Biochemist: The target is a globin domain-containing protein from Bacteroidota. Where does our minibinder sit on it?

Target: MTHHQINLIRSSWAKVNEMDVVAVGNLFYNKIFEMAPAARQMFKGSIAEQSRKVFSMLNYVISKLDKLEDIISEVEKLAKRHAGYGVKEEHYTVVGNALLWTLEKGLGEYWNEELKQAWTDCYSTLATAMINAAQPTANAA

Starting binder: MVKAEKKLLKAFREIYRLFKEGKISPEEAMERILKTGAEFYEEFKKRNPNKKEQERFKKTVYFKMAQFMYAIMRSVLLGQ

A model of the two together, with the target as the first chain:
Amino acid sequence: MTHHQINLIRSSWAKVNEMDVVAVGNLFYNKIFEMAPAARQMFKGSIAEQSRKVFSMLNYVISKLDKLEDIISEVEKLAKRHAGYGVKEEHYTVVGNALLWTLEKGLGEYWNEELKQAWTDCYSTLATAMINAAQPTANAA
Amino acid sequence: MVKAEKKLLKAFREIYRLFKEGKISPEEAMERILKTGAEFYEEFKKRNPNKKEQERFKKTVYFKMAQFMYAIMRSVLLGQ
Repeated sequence: MTHHQINLIRSSWAKVNEMDVVAVGNLFYNKIFEMAPAARQMFKGSIAEQSRKVFSMLNYVISKLDKLEDIISEVEKLAKRHAGYGVKEEHYTVVGNALLWTLEKGLGEYWNEELKQAWTDCYSTLATAMINAAQPTANAA
Repeated sequence: MVKAEKKLLKAFREIYRLFKEGKISPEEAMERILKTGAEFYEEFKKRNPNKKEQERFKKTVYFKMAQFMYAIMRSVLLGQ
């Protein structure tokens, strides 16, 4: 991710912060359940409660993108040495598409191709690094 | 190095347990992972390790941070 992309993400996210978090969360989760009905069985709690938690987590993650970039860079360097680099779980593809769809609906006229690319790159980079970090380690327990 | 790594993992597991028990928010759990990882790395450097040992421990800290942050994010996202 470039500094310009981080700025785009932060400025667009500030606009999302002006919205009703439960309404945005309903868009997000209902889209996930539409794309992956089985995800409903994994889901615990109310959408309203989980939307607030996801919103709080995203606020933190976005505020720390520069520090997370350092962690991602180190994970990616190591992952490139392993055969499993670039493997994605199907759930992260669904989540990413639902996220982009929700942002498009929520941001309306402020949504454009440059912003879409920034969010796509951010999500893909974070998800890839996290999946690679979660690959079986001999003794993670 | 192995003793320091085990202490790091123990600290991260405790943070995750508090998060899973609902005693700290996802945001606080993420922040504690970052802060604790940095503290362990700084404390390791005080032992005057050679450059190879220092880089290996830095990698360990970053990988473990990523693993626990992923577990927190997945838990929040899936309501688990």

Structural biologist: Its second and third helices lie against a mostly helical surface that includes the target's Tyr60, Ile71 and Met130. The structures and binding effects are all computed, so however plausible, they remain unmeasured.

Biochemist: What do the binder changes Glu27→Met and Gly79→Glu do to the predicted strength of the complex?

Structural biologist: They weaken it greatly, leaving no reliable binding arrangement. Glu27, in the second helix, hydrogen-bonds to target Ser56 and rests against Tyr60, while the loop residue Gly79 bonds backbone to backbone with target Lys44. Either change could be responsible.

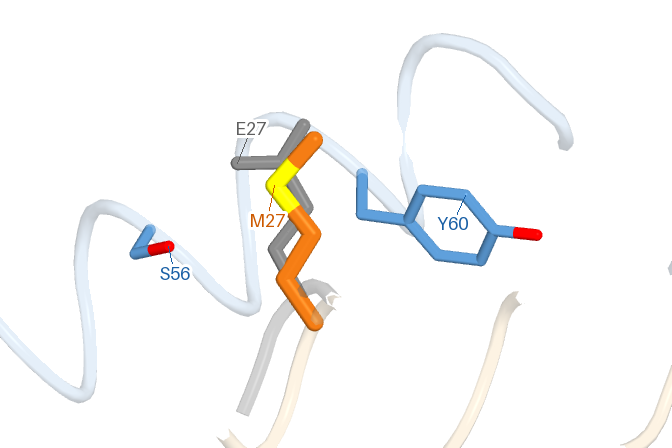
Glu27→Met near target Ser56 and Tyr60, with the old side chain gray, the new one orange and target residues blue. Throughout, dashed lines are the polar contacts of just the one model drawn; the discussion ignores those that don't recur across predictions.

Biochemist: Briefly: Phe63→Ile, in the third helix, and binding?

Structural biologist: No notable predicted effect. The ring reaches target Val75, Leu78 and Ala133, isoleucine only Leu78, so an aromatic seems unnecessary here. The starting design remains the reference.

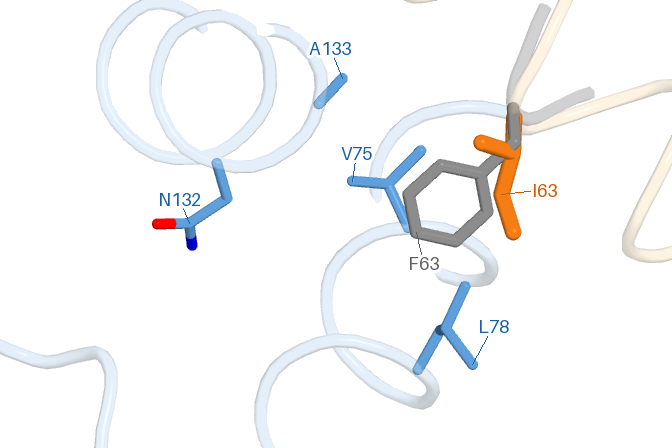
Phe63→Ile beside target Val75, Leu78 and Ala133.

Biochemist: If the binder carried Pro26→Ser, would binding get stronger?

Structural biologist: Yes, in the prediction, and this candidate becomes the reference. The proline makes no lasting target contact, and serine just grazes target Met57. Binder Glu31 gains a salt bridge to target Lys64, while Glu27 loses its bond to Ser56. Removing a rigid proline may let the second helix settle differently.

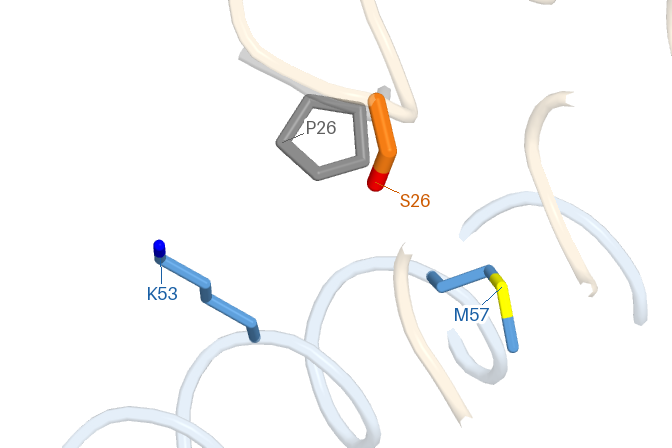
Pro26→Ser near target Lys53 and Met57.

Biochemist: Is it a worse binder than the reference after Tyr70→Leu?

Structural biologist: No, it is predicted to bind better, so we carry this forward too. Tyrosine, in the third helix, touches target Tyr92, Met130 and Ala134. Leucine nestles among Ile72, Ala129, Met130 and Ala133 as the binder shifts position. That nonpolar patch probably suits a smaller side chain without a hydroxyl.

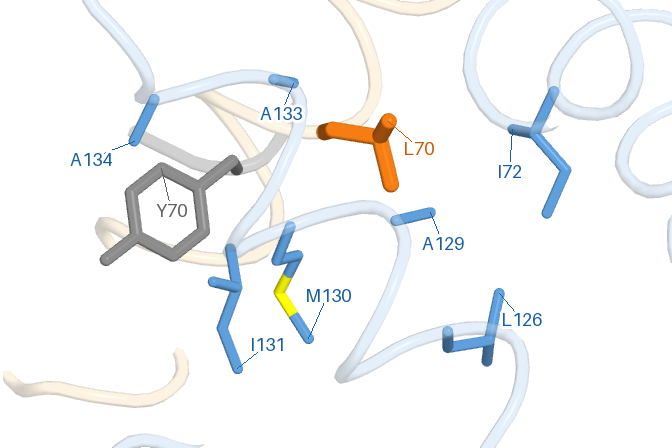
Tyr70→Leu among target Ile72, Ala129, Met130 and Ala133.

Biochemist: What do Tyr62→Asp and Phe63→Leu do to the complex?

Structural biologist: They strengthen it in the model, giving a new reference. Asp62 keeps tyrosine's contact with target Ile71, but loses a hydrogen bond to Lys67 and sits near the like-charged Asp70. Leu63 retains target Glu74, Val75 and Leu78, dropping Ala138. Elsewhere, binder Leu34 reaches target Lys67 and binder Arg74 reaches target Ala134. These contacts don't clearly explain the gain, and neither change can be credited alone.

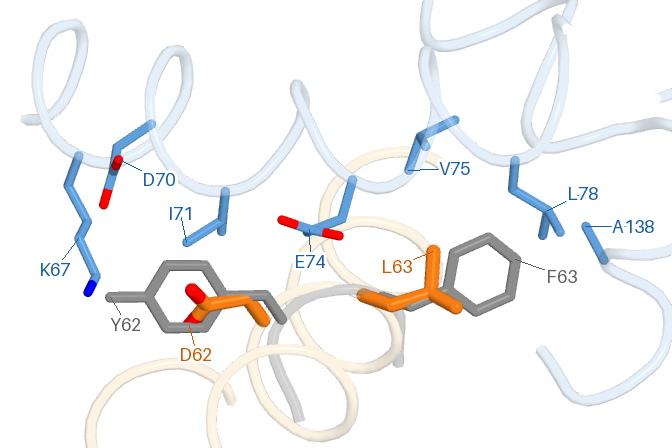
Tyr62→Asp and Phe63→Leu facing target Asp70, Ile71, Glu74, Val75 and Leu78.

Biochemist: How about Leu70→Ile and binding?

Structural biologist: Predicted binding suffers. Isoleucine touches the same target residues, but binder Met73 loses target Leu126, and Arg74 loses Ala134. Branching next to the backbone may disturb how the helix seats.

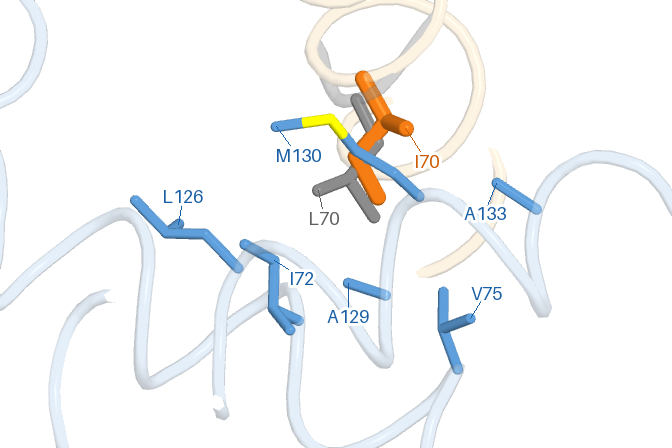
Leu70→Ile among target Ile72, Ala129, Met130 and Ala133.

Biochemist: Would Glu27→Asp with Leu70→Val make binding stronger?

Structural biologist: No, it is expected to weaken instead. Aspartate preserves the contacts with target Ser56 and Tyr60, whereas the shorter valine no longer reaches target Ala133. I suspect valine, which branches like isoleucine, but the pairing leaves that open.

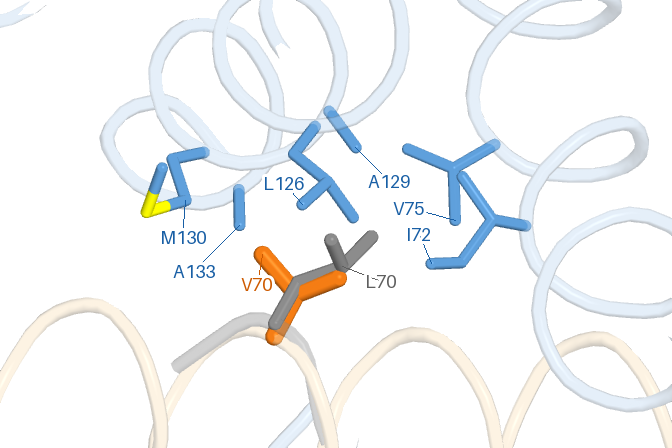
Leu70→Val near target Ile72, Ala129, Met130 and Ala133.

Biochemist: Is the binder worse than the reference after Met65→Leu?

Structural biologist: Yes, it is modelled to bind worse. Both side chains lean on target Ile71 from the third helix, though binder Lys59 loses touch with target Glu74. Methionine's flexibility may help, but the contacts say little.

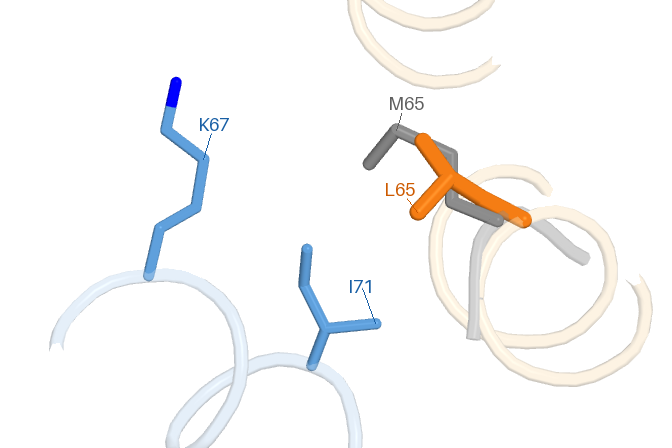
Met65→Leu beside target Lys67 and Ile71.

Biochemist: What do Glu27→Ser and Ala66→Leu do to binding strength?

Structural biologist: They lower it, by prediction. Serine still hydrogen-bonds to target Ser56 but no longer packs against it. Leu66 adds target Val75 to alanine's Ile71 and Ile72, while binder Lys59 and Asp62 lose their target contacts. The extra bulk might push the third helix away, though serine could also contribute.

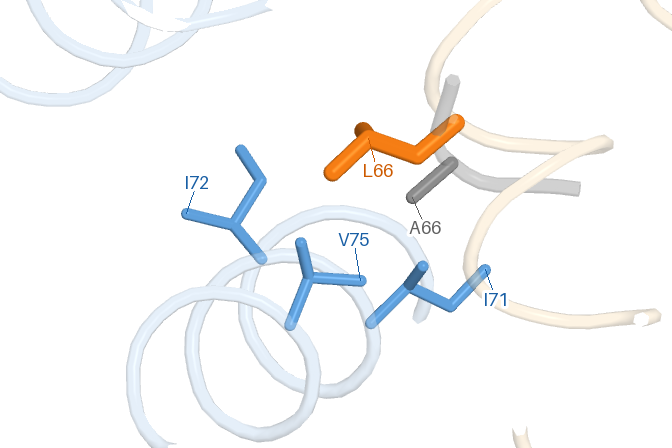
Ala66→Leu against target Ile71, Ile72 and Val75.

Biochemist: Briefly: Leu70→Phe?

Structural biologist: It impairs predicted binding. The ring gains target Leu126 but gives up Ala133, and binder Met69 loses target Leu68. A restored salt bridge from binder Glu31 to target Lys64 doesn't compensate. Alongside tyrosine, this suggests that aromatics are too bulky here, and Leu70 stays.

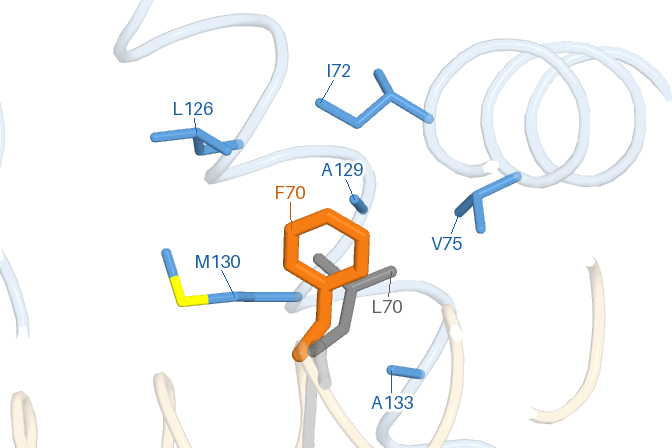
Leu70→Phe among target Ile72, Leu126, Ala129 and Met130.

Biochemist: With Arg13→Lys and Gly79→Asn, would binding get stronger?

Structural biologist: No, it is expected to stay about the same. Position 13, in the first helix, has no persistent target contact either way. Glycine only brushes target Gln50, while asparagine lies against it and hydrogen-bonds to the Lys44 backbone. An exposed bond may add little, since water can substitute. The reference stands.

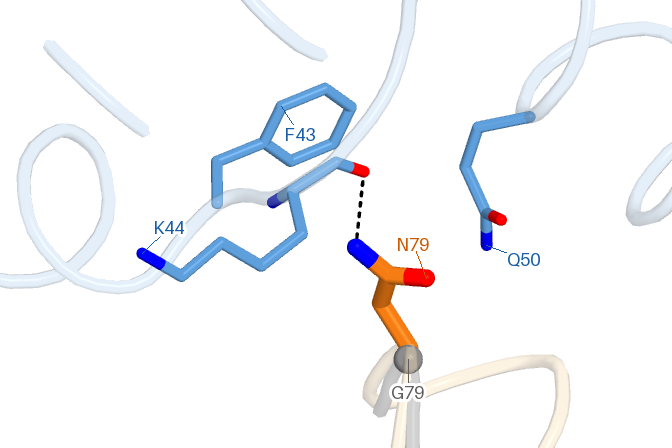
Gly79→Asn near target Lys44 and Gln50.

Biochemist: Is the binder worse after Gln67→Val and Leu78→Arg?

Structural biologist: Yes, far worse by prediction, with no dependable placement on the target. In the reference's third helix, Gln67 skims target Val75 and Leu78, and the binder's own Leu78 rests on target Tyr92. Valine favors helices less, and arginine puts charge at a hydrophobic contact, so either could do harm.

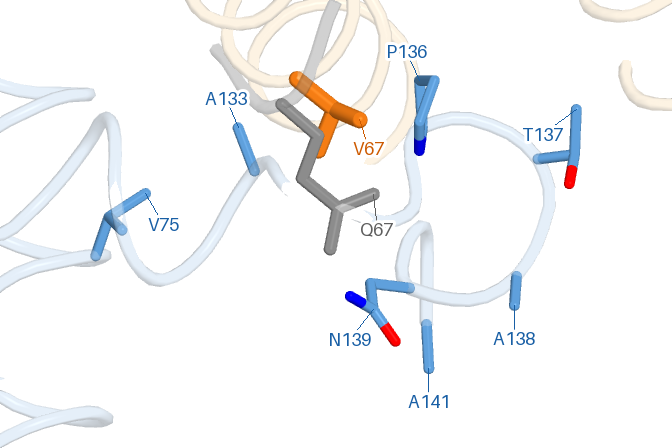
Gln67→Val with target Val75, Ala133 and Ala138.

Biochemist: What does Leu63→Ile do to the complex?

Structural biologist: Nothing notable in the model. Isoleucine keeps target Glu74 but lets go of Val75 and Leu78. This position again seems tolerant of different hydrophobic shapes, and leucine stays.

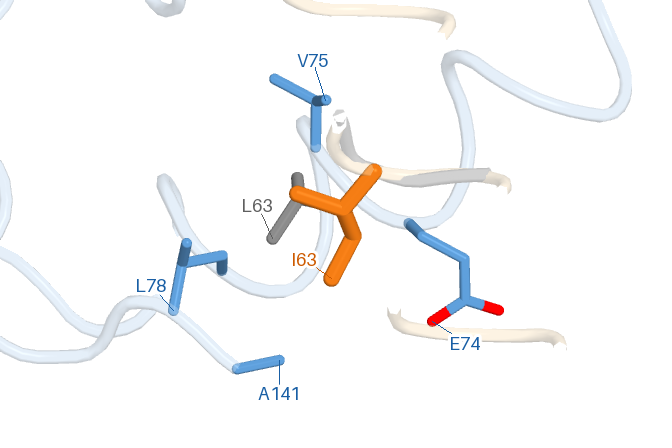
Leu63→Ile near target Glu74, Val75 and Leu78.

Biochemist: And Met30→His with Leu63→Asp?

Structural biologist: They severely impair predicted binding. From the second helix, Met30 spans target Met57, Tyr60 and Val61, while histidine keeps only Tyr60. Asp63 touches only target Val75, bringing charge to a greasy spot near the acidic Glu74. Both probably sacrifice hydrophobic packing, in unknown shares, and new target contacts from binder Tyr16 don't rescue the candidate.

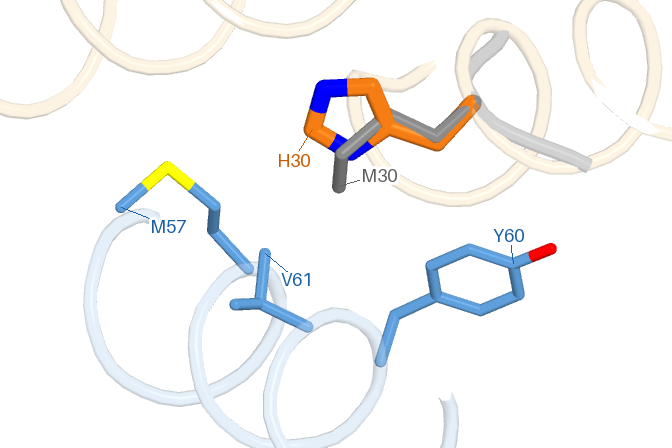
Met30→His beside target Met57, Tyr60 and Val61.

Biochemist: If the binder carried Arg74→Glu, would binding strengthen?

Structural biologist: No, computed binding is about level, so arginine stays. From the third helix it lies against target Tyr92, Met130 and Ala134, and hydrogen-bonds to the Met130 backbone. Glutamate instead forms a salt bridge with target Lys88 and a hydrogen bond to Tyr92. One set of interactions apparently replaces the other.

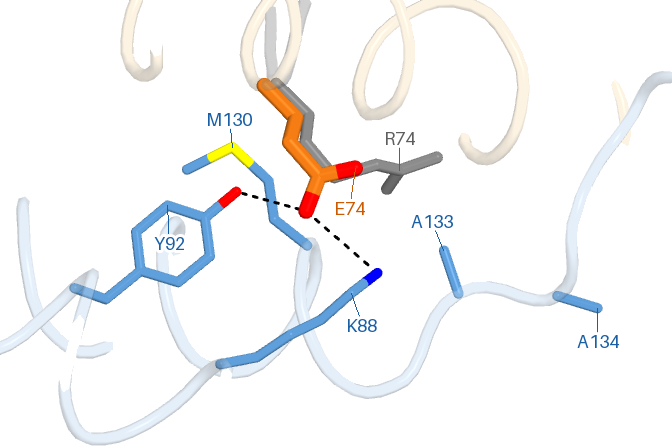
Arg74→Glu near target Lys88, Tyr92 and Met130.

Biochemist: Is the binder worse than the reference after Gln67→Met?

Structural biologist: No, it is predicted to bind about the same. Methionine trades glutamine's glancing contacts for packing against target Ala133 and Ala138, perhaps too peripheral to matter.

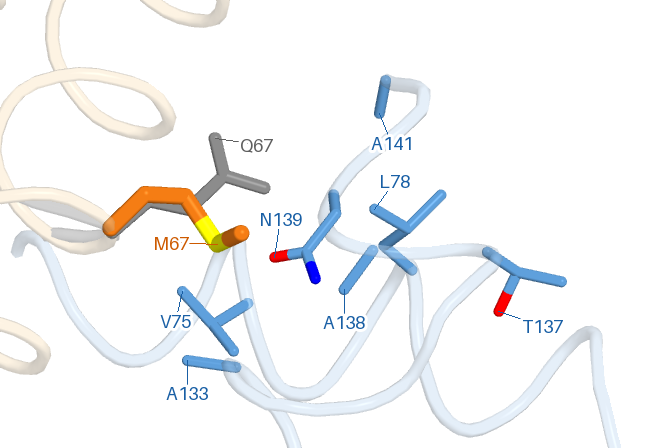
Gln67→Met near target Ala133 and Ala138.

Biochemist: Which design comes out best overall?

Structural biologist: The one carrying Pro26→Ser, Tyr62→Asp, Phe63→Leu and Tyr70→Leu. It is predicted to bind far better than the start, with a reliably modelled interface.

Final binder: MVKAEKKLLKAFREIYRLFKEGKISSEEAMERILKTGAEFYEEFKKRNPNKKEQERFKKTVDLKMAQFMLAIMRSVLLGQ

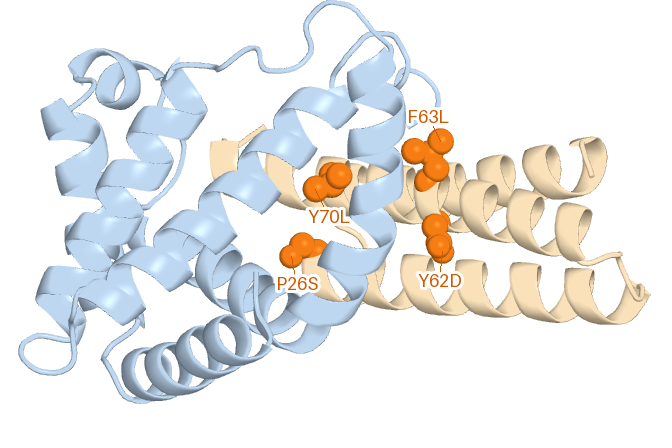
The final complex, with the target pale blue, the binder pale orange and side chains that differ from the start as orange spheres.

Biochemist: So what does this target want from a binder?

Structural biologist: The predictions favor well-fitted hydrophobic side chains on two helices. The clearest preference is leucine at binder position 70, against target Ile72, Ala129, Met130 and Ala133. They also favor serine over proline at 26, methionine over leucine at 65, and Asp62 with Leu63 as a pair, though isoleucine also serves at 63.

In the best model, binder Met30 and Leu34 pack around target Tyr60, while Glu27 and Glu31 hydrogen-bond to Ser56 and Tyr60. Binder Ala66, Met69, Met73, Val76, Leu77 and Leu78 extend the nonpolar face, though none was changed alone. Position 74 accepts arginine or glutamate, and 67 glutamine or methionine.

The predictions argue against aromatics or branching next to the backbone at 70. With less certainty, because those changes came in pairs, they discourage bulk at 66 and polar or charged replacements at 30, 63 and 78.